# Nanobody substitutions at a tryptophan on YtxJ

A loop tryptophan, flanked by a histidine and an arginine, marks this site on the bacillithiol system redox-active protein YtxJ from Bacillales. The binder is a nanobody. All structures and binding changes here come from a computational model, and none is measured.

Target sequence: MVMSKIETEEQFNELLKEDTFLLFKHSVTCPVSAEAFEQYERYILENEQLKTAYLAVQEARPLSNYVAETFDVKHQSPQAILFKSGKPAWNESHWRITYDSLSKAITE

Starting nanobody: QVQLVESGGGLAKPGGSLRLSCVATGTITSIEYMGWYRQAPGKDRELVAEISSDGVTKYADSVKGRFTISRDDAKNAVYLQMSDLKSEDTAVYYCNILQPLEPDDEDNYGLYWGQGTRVTVSS

Predicted structure:
Amino acid sequence: MVMSKIETEEQFNELLKEDTFLLFKHSVTCPVSAEAFEQYERYILENEQLKTAYLAVQEARPLSNYVAETFDVKHQSPQAILFKSGKPAWNESHWRITYDSLSKAITE
Amino acid sequence: QVQLVESGGGLAKPGGSLRLSCVATGTITSIEYMGWYRQAPGKDRELVAEISSDGVTKYADSVKGRFTISRDDAKNAVYLQMSDLKSEDTAVYYCNILQPLEPDDEDNYGLYWGQGTRVTVSS
């Protein structure tokens, strides 16, 4: 499994050094987030070289806020944010996070 | 809870027009997004148009310039004006809404779908 759960700015900033890094903001109590998380899990299982991590918004609120503020990406949960060369290149939220939307963002 | 009822589907000729309506009833908190999706036989459900509470719209490339989404927050309604209809627009059209489960909830959302209304475009 190439996915890790992160909680700190240090963990996030280390992953941000990668050429391509996918962050998933997960709301652990939200049914919409659970469905999006299944799509994310399926994608990463089939794309094991992708550097990725998720945070649980209820457990890592300071990190979630840091990401939104630092990169000017309006907070959503669930939310997927693709970073390329340390900068946000794409994001999507809610039911729009699917295997296909992740695949298109990462490969195109 | 939340019920979505679509109306306005039917049969149209190529080049014709239809107007779809969708009304949300039940426990409405603060509808953040409203949208229209469609599903043709044997195909996946796809975005047609969506509109945010701030009025920001997004359209599928295949319908840009032909379809217009609008919302009426007083009625909790979303509309799709379809013009210059083509045979490839034939599908079941579904509305959806996204809203917080509780007022001011930033973490928990509900996504609700209508039952669909059929649009058939044939010569």
């Amino acid at each position: 499994m190439v996915m890790s759960k992160i909680e700190t700015e240090e963990q996030f900033n280390e992953l941000l050094k990668e050429d391509t890094f996918l962050l998933f903001k997960h709301s652990v109590t939200c049914p919409v987030s659970a469905e999006a998380f299944e799509q994310y899990e399926r994608y990463i299982l089939e794309n094991e070289q992708l550097k990725t991590a998720y945070l649980a918004v209820q457990e890592a609120r300071p990190l979630s806020n840091y990401v939104a503020e630092t990169f000017d990406v309006k907070h959503q949960s669930p939310q997927a944010i693709l970073f390329k060369s340390g900068k946000p290149a794409w994001n999507e939220s809610h039911w729009r996070i699917t295997y296909d939307s992740l695949s298109k963002a990462i490969t195109e | 809870q939340v019920q979505l009822v679509e109306s306005g589907g039917g049969l149209a000729k190529p080049g014709g027009s239809l107007r779809l309506s969708c009304v949300a009833t039940g426990t409405i908190t603060s509808i953040e997004y409203m949208g229209w999706y469609r599903q043709a036989p044997g195909k996946d459900r796809e975005l047609v148009a969506e509109i945010s509470s701030d009025g920001v719209t997004k359209y599928a490339d295949s319908v840009k310039g032909r379809f217009t989404i609008s919302r009426d927050d007083a009625k909790n309604a979303v509309y799709l004006q379809m013009s210059d209809l083509k045979s490839e627009d034939t599908a079941v059209y579904y509305c959806n809404i996204l809203q917080p489960l509780e007022p001011d909830d930033e973490d928990n959302y509900g996504l609700y779908w209508g039952q669909g209304t059929r649009v058939t475009v044939s010569s």

Numbering is sequential along each chain, not by an antibody scheme. The target's His94, Trp95 and Arg96 form one part of the site, with helical Pro31 and Val32 and polar residues such as Ser27, Thr29, Arg61 and Ser77 completing it. Substitutions are always in the binder. Each variant is built on and compared with the reference, the best design so far, initially the starting nanobody.

## 1. Tyr33Gln and Glu50Asp

If Tyr33Gln and Glu50Asp go ahead, the reference is predicted to remain the better binder. In CDR1, Tyr33 packs against the target's Trp95 and Arg96, whereas glutamine lies against His94 and Trp95. In CDR2, Asp50 keeps the salt bridge to Arg96. Both new residues hydrogen-bond to Trp95, which perhaps cannot make up for losing an aromatic ring.

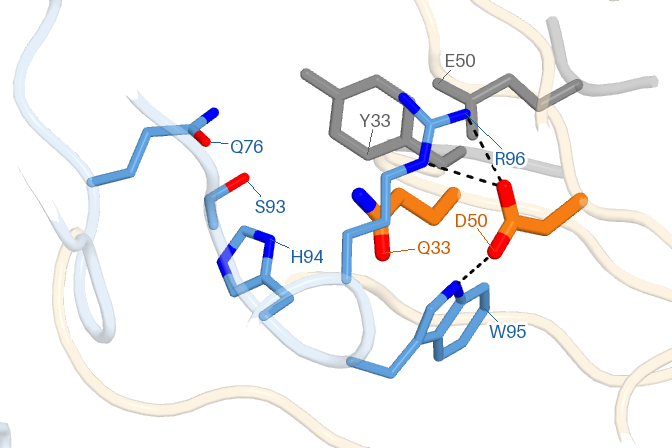
Tyr33Gln and Glu50Asp, old side chains gray and new ones orange, with the target's His94, Trp95 and Arg96 in blue. The close-ups each come from a single predicted structure, whose polar contacts are dashed; the text counts only contacts that most of the models share.

## 2. Leu98Phe, Glu106Val and Leu111Tyr

Leu98Phe, Glu106Val and Leu111Tyr likely make the nanobody a far looser binder in the model. In the reference's CDR3, both leucines rest on the target's Trp95, Leu98 also meets His94, and Glu106 grazes His75 and Ser77. The variant has no reliable pose, so contacts cannot explain the loss.

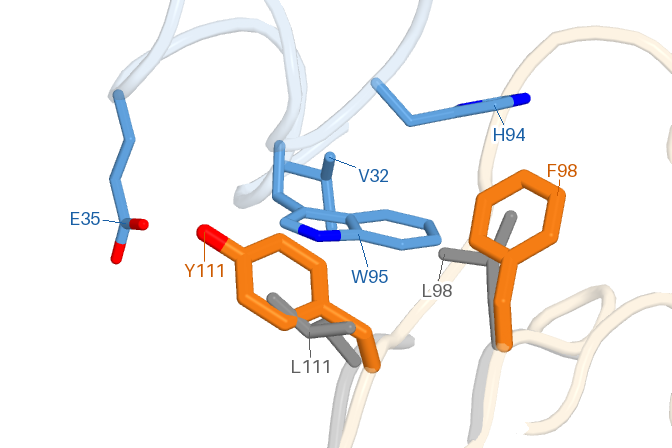
Leu98Phe and Leu111Tyr laid onto the earlier pose, near the target's Val32, His94 and Trp95.

## 3. Tyr33His and Asn96Asp

When Tyr33His and Asn96Asp are introduced, the predicted complex is weaker, and its pose is uncertain. Histidine offers the target's Trp95 and Arg96 a smaller, more polar ring. The binder's Asn96, in CDR3, only brushes Trp95, and aspartate may put an unwelcome charge there.

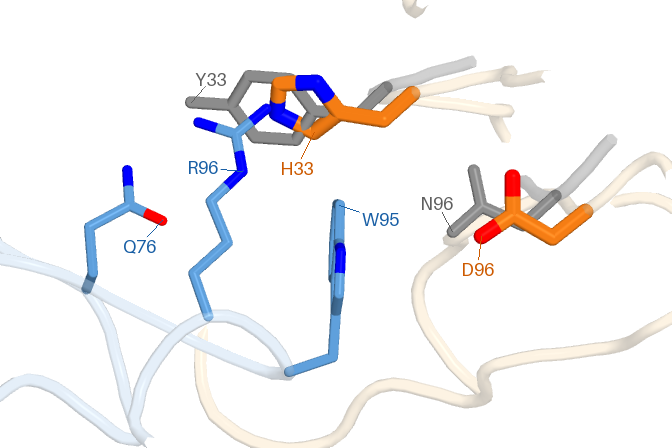
Tyr33His and Asn96Asp beside the target's Gln76, Trp95 and Arg96.

## 4. Glu50Arg and Tyr109Ser

Glu50Arg and Tyr109Ser may render the binder less potent, by prediction, and the pose shifts. Arg50 pairs with the target's Glu35, leaving Arg96 to the binder's Glu32. Position 109 in CDR3 moves from the target's His94 to Gln76, and nearby hydrogen bonds to Ser27 and Thr29 disappear. The new contacts apparently do not replace the old.

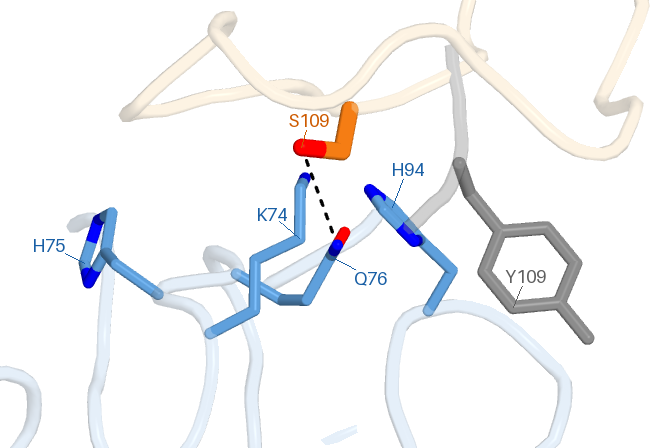
Tyr109Ser with the old binder laid onto the new pose, near the target's His75, Gln76 and His94.

## 5. Tyr33Trp and Leu111Glu

Tyr33Trp and Leu111Glu raise a flag for a predicted affinity loss. Both original residues lie against the target's Trp95, and the variant cannot be placed with confidence. A charge in place of leucine plausibly suits the indole poorly, though the bulkier ring at 33 could also interfere.

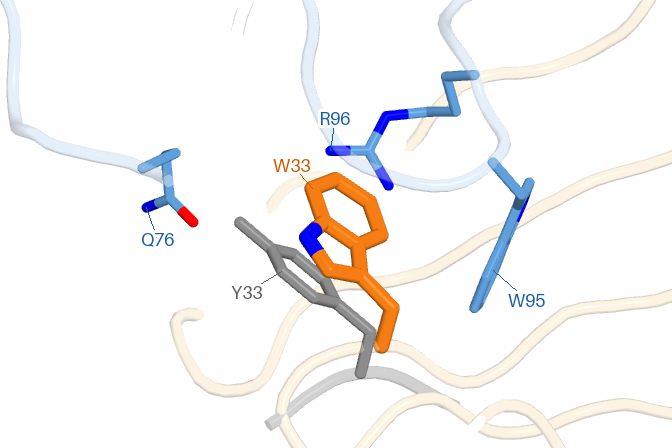
Tyr33Trp beside the target's Gln76, Trp95 and Arg96.

## 6. Asp54Glu, Leu98Phe and Pro100Met

In this binder, Asp54Glu, Leu98Phe and Pro100Met boost predicted binding. Phe98 keeps leucine's contacts with the target's His94 and Trp95 and reaches Val32 too. Positions 54 (CDR2) and 100 (CDR3) make no lasting contact before or after. The binder's Tyr109 gains Val32 and Asp107 a hydrogen bond to Ser77, while framework Tyr37 stops packing on Trp95 and Lys58 loses its salt bridge to the target's Glu92.

Broader nonpolar coverage may explain the gain, although no substitution is isolated. All three enter the reference.

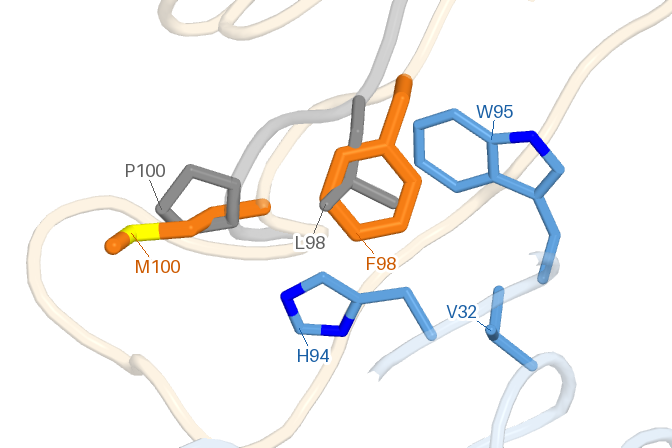
Leu98Phe and Pro100Met with the target's Val32, His94 and Trp95.

## 7. Phe98Leu and Tyr109Pro

With Phe98Leu and Tyr109Pro, the reference is expected to stay the stronger binder. Leu98 no longer reaches the target's Val32, and Pro109 exchanges Val32 and His94 for Cys30. The binder's Asn108 also loses its hydrogen bond to the Cys30 backbone. Removing two rings seems to loosen the loop's fit.

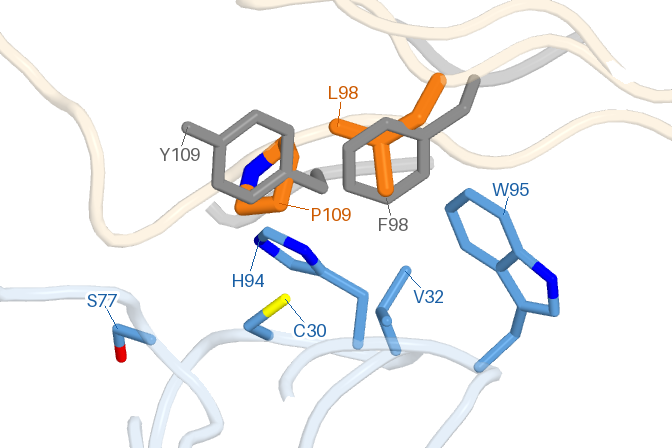
Tyr109Pro and Phe98Leu near the target's Cys30, Val32, His94 and Trp95.

## 8. Glu32Leu and Leu111Tyr

Glu32Leu and Leu111Tyr likely give a tighter binder in the model. Tyr111 packs against the target's Trp95 as leucine did and adds a hydrogen bond, while the binder's Tyr109 picks up Cys30. Position 32 in CDR1 has no steady contact either way. A ring that can also hydrogen-bond is the more visible explanation, but the pair shares the credit and both are carried forward.

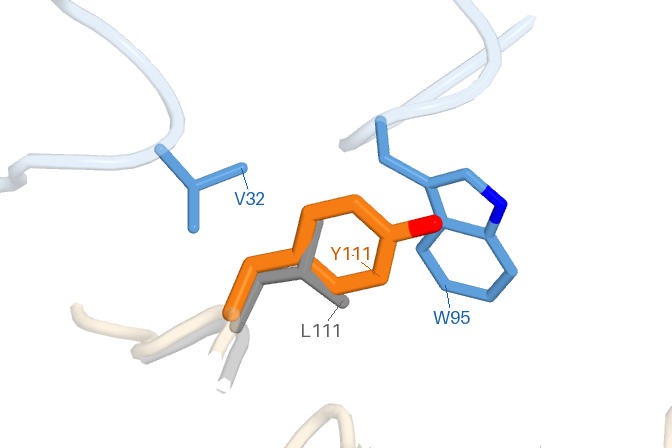
Leu111Tyr beside the target's Val32 and Trp95.

## 9. Asp107Ser and Tyr111Gln

When Asp107Ser and Tyr111Gln are introduced, the modelled complex is much weaker, with no dependable pose. Asp107 in CDR3 forms a salt bridge to the target's Arg61, hydrogen bonds to His75 and Ser77, and a backbone hydrogen bond to Ser27. Serine cannot supply the charge and glutamine offers Trp95 no ring, so two anchors probably suffer together.

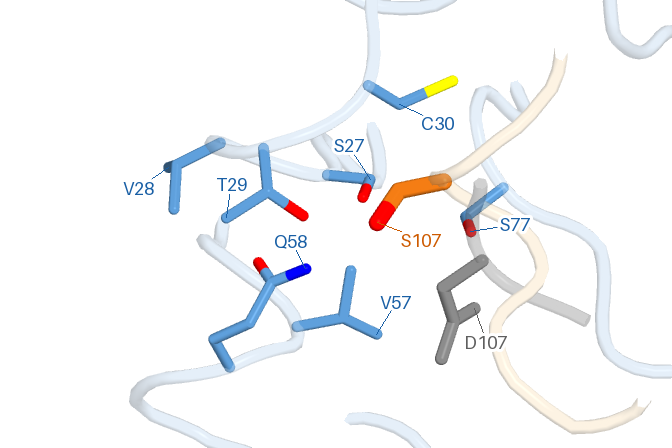
Asp107Ser laid onto the earlier pose, among the target's Ser27, Thr29, Val57 and Ser77.

## 10. Val56Ile and Glu106Val

Val56Ile and Glu106Val may leave the binder about equally potent, as computed. Position 56 in CDR2 has no steady contact with either side chain. Glu106 skims the target's His75 and Ser77, and valine only Ser77, so little changes at the interface. Neither is kept.

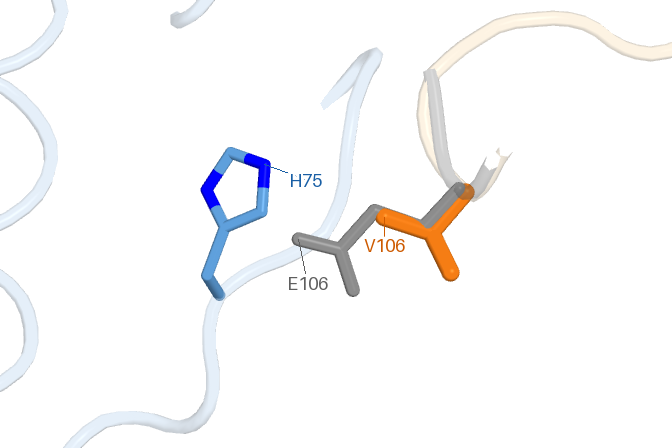
Glu106Val near the target's His75.

## 11. Glu50Tyr and Tyr109Ser

Glu50Tyr and Tyr109Ser are flagged for a large predicted loss of affinity. Tyrosine cannot form Glu50's salt bridge with the target's Arg96, and serine is probably too small to span Cys30, Val32 and His94 as Tyr109 does. No credible pose emerges to separate these effects.

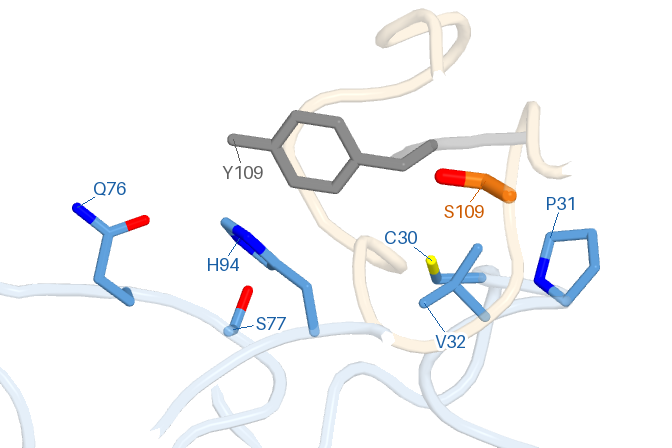
Tyr109Ser laid onto the earlier pose, near the target's Cys30, Val32 and His94.

## 12. Phe98His and Tyr111Asp

Here, Phe98His and Tyr111Asp sharply reduce predicted binding and leave the pose unresolved. Both original rings contact the target's Trp95, and Phe98 also covers Val32 and His94. A polar imidazole and a carboxylate are probably poor partners for this largely nonpolar patch.

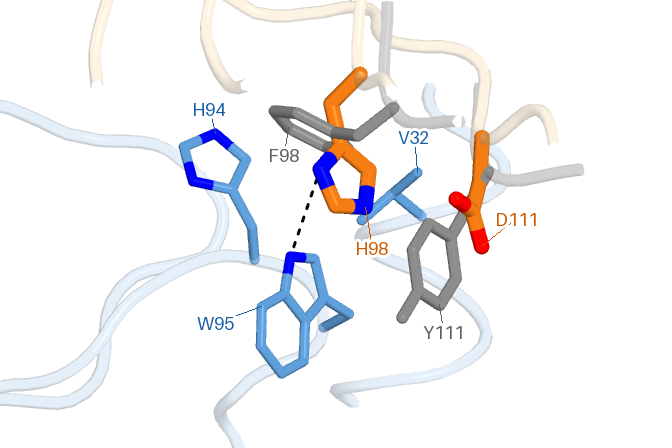
Phe98His and Tyr111Asp beside the target's Val32, His94 and Trp95.

## 13. Tyr33Asp, Glu50Leu and Asp107Lys

If Tyr33Asp, Glu50Leu and Asp107Lys go ahead, the reference is predicted to be the better binder by far. The substitutions remove a ring from the target's Trp95 and the acidic partners of Arg96 and Arg61. Lys107 might also repel Arg61, but the variant has no trustworthy pose to confirm this.

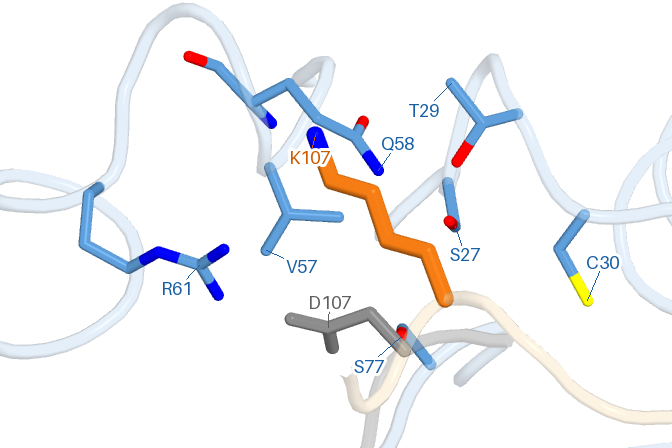
Asp107Lys laid onto the earlier pose, near the target's Ser27, Arg61 and Ser77.

## 14. Glu102Arg and Glu106Val

Glu102Arg and Glu106Val likely tighten binding, according to the model. Position 102 in CDR3 makes no steady contact, Val106 just grazes the target's Ser77, and the binder's Asp107 gains packing on Val57. These contacts explain little, and a change in loop shape or overall charge may contribute. Variant 10, neutral with Val106, points toward Arg102 without isolating it.

Both join the reference. It now contains all three substitutions of variant 2, whose effect therefore seems to depend on the surrounding sequence.

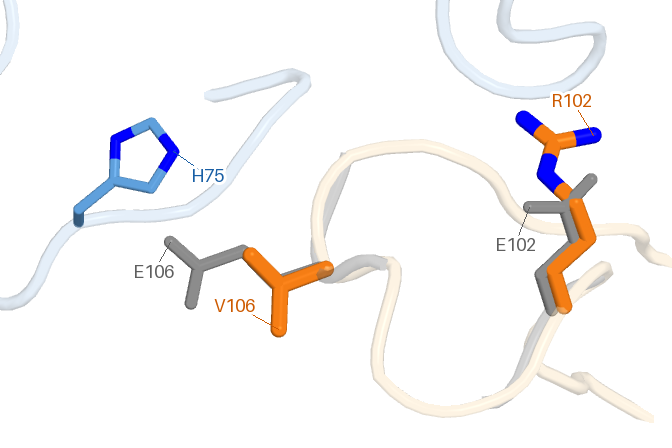
Glu106Val and Glu102Arg with the target's His75.

## 15. Phe98Leu and Tyr111Leu

When Phe98Leu and Tyr111Leu are introduced, the computed complex is weaker. Both leucines still rest on the target's Trp95, but 98 loses Val32 and 111 loses its hydrogen bond. Nonpolar character appears to preserve the pose, while the aromatic pair adds something more.

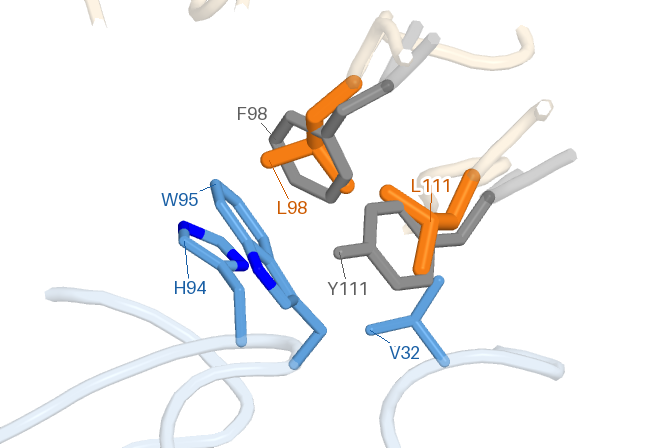
Phe98Leu and Tyr111Leu against the target's Val32, His94 and Trp95.

## 16. Tyr33Ala and Leu101Phe

Tyr33Ala and Leu101Phe may render the binder far less potent, by prediction, and no convincing pose is found. Alanine strips away the ring that meets the target's Trp95. Leu101 in CDR3 rests on Pro31, where phenylalanine may be too bulky. Either could be responsible.

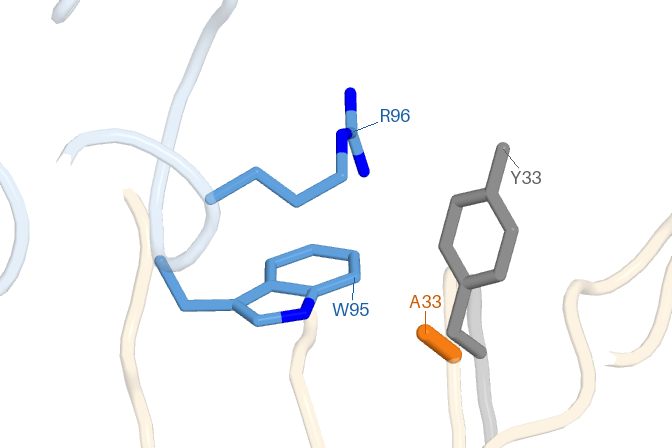
Tyr33Ala beside the target's Trp95 and Arg96.

## 17. Phe98Leu, Arg102Val and Tyr111Leu

Phe98Leu, Arg102Val and Tyr111Leu draw a flag for lower predicted affinity. Leu111 again lacks the hydrogen bond to the target's Trp95, the binder's Tyr109 loses Cys30, and position 102 still has no steady contact. This time Leu98 does reach Val32, so that contact alone cannot explain the aromatic pair's advantage.

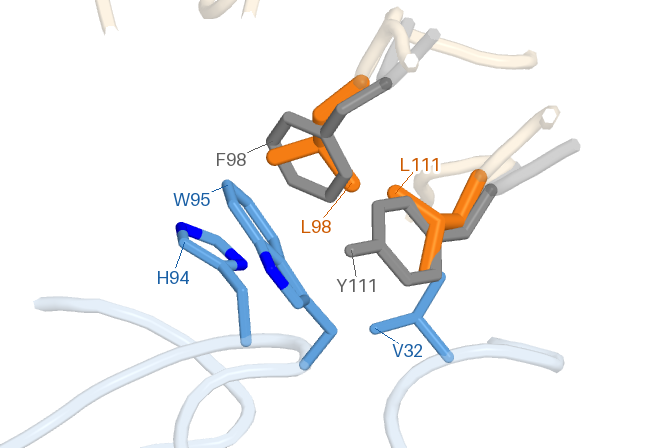
Phe98Leu and Tyr111Leu with the target's Val32, His94 and Trp95.

## 18. Asp107Glu and Tyr109Ser

In this binder, Asp107Glu and Tyr109Ser greatly reduce predicted binding, with no firm pose. Glutamate keeps the charge, but its extra length may not fit among the target's Ser27, Val57, Arg61, His75 and Ser77. Serine removes the ring over Cys30, Val32 and His94. Since Tyr109Ser appears in two earlier losses, the cost of glutamate remains unclear.

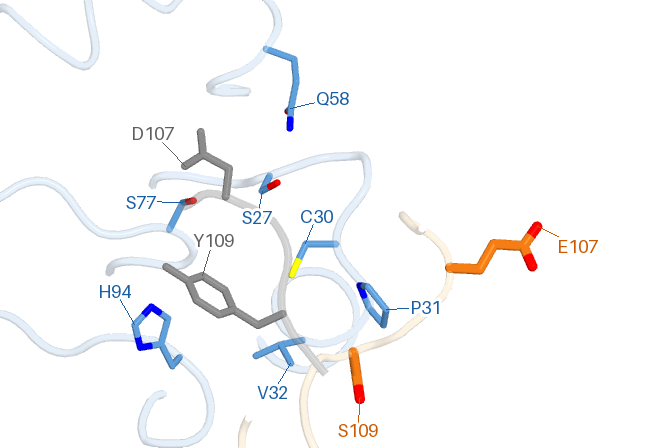
Asp107Glu and Tyr109Ser laid onto the earlier pose, near the target's Ser27, Cys30, Ser77 and His94.

## 19. Val106Thr, Gly110Val and Tyr111Arg

With Val106Thr, Gly110Val and Tyr111Arg, the reference is expected to remain much the stronger binder. Positions 106 and 110 keep their faint contacts with the target's Ser77 and Val32. Arg111 packs against Trp95 without the hydrogen bond, while the binder's Leu101 leaves Pro31 and Asp107 leaves Val57. Replacing a flexible glycine may also strain CDR3.

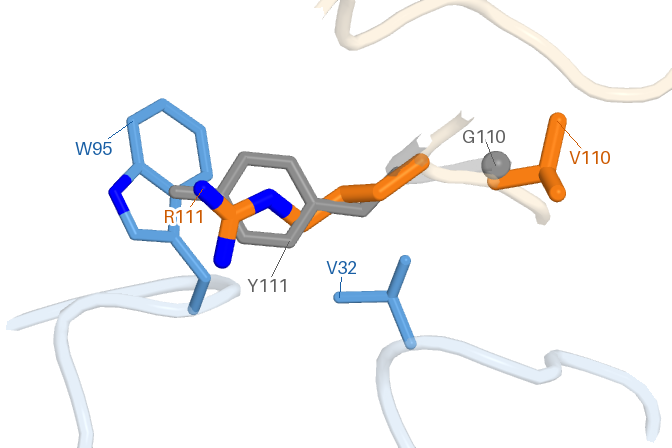
Tyr111Arg and Gly110Val beside the target's Val32 and Trp95.

## The resulting design

Variant 14 is the best overall, carrying Glu32Leu, Asp54Glu, Leu98Phe, Pro100Met, Glu102Arg, Glu106Val and Leu111Tyr. It is predicted to bind far better than the starting nanobody, with moderate confidence in the interface.

Final sequence: QVQLVESGGGLAKPGGSLRLSCVATGTITSILYMGWYRQAPGKDRELVAEISSEGVTKYADSVKGRFTISRDDAKNAVYLQMSDLKSEDTAVYYCNIFQMLRPDDVDNYGYYWGQGTRVTVSS

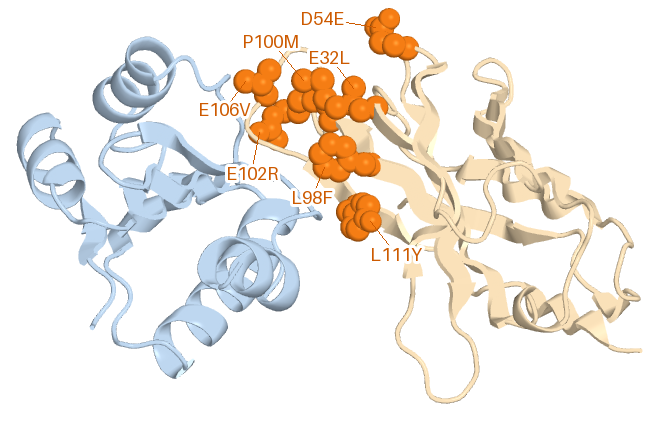
The final complex, with the target pale blue, the binder pale orange and side chains that differ from the start as orange spheres.

## What this target wants from a binder

The predictions favor aromatic residues around the target's Trp95: the binder's Tyr33 and Phe98 pack against it, Tyr37 hydrogen-bonds to it, and Tyr111 does both. The binder's Tyr109 and Leu101 extend the cover across the target's Cys30, Pro31, Val32 and His94.

They also favor an acid facing each target arginine, Glu50 for Arg96 and Asp107 for Arg61. Asp107 makes several hydrogen bonds as well, and its neighbor Asn108 bonds to the target's Thr29 and the Cys30 backbone. Binder positions 32, 54, 56, 100, 102 and 106 make little contact and appear freer to vary.

The predictions disfavor replacing Tyr33 or Tyr109, putting polar or charged residues in place of the rings at 98 and 111, and removing or reversing either acid. Every variant combines substitutions, so these preferences are inferred from patterns across variants.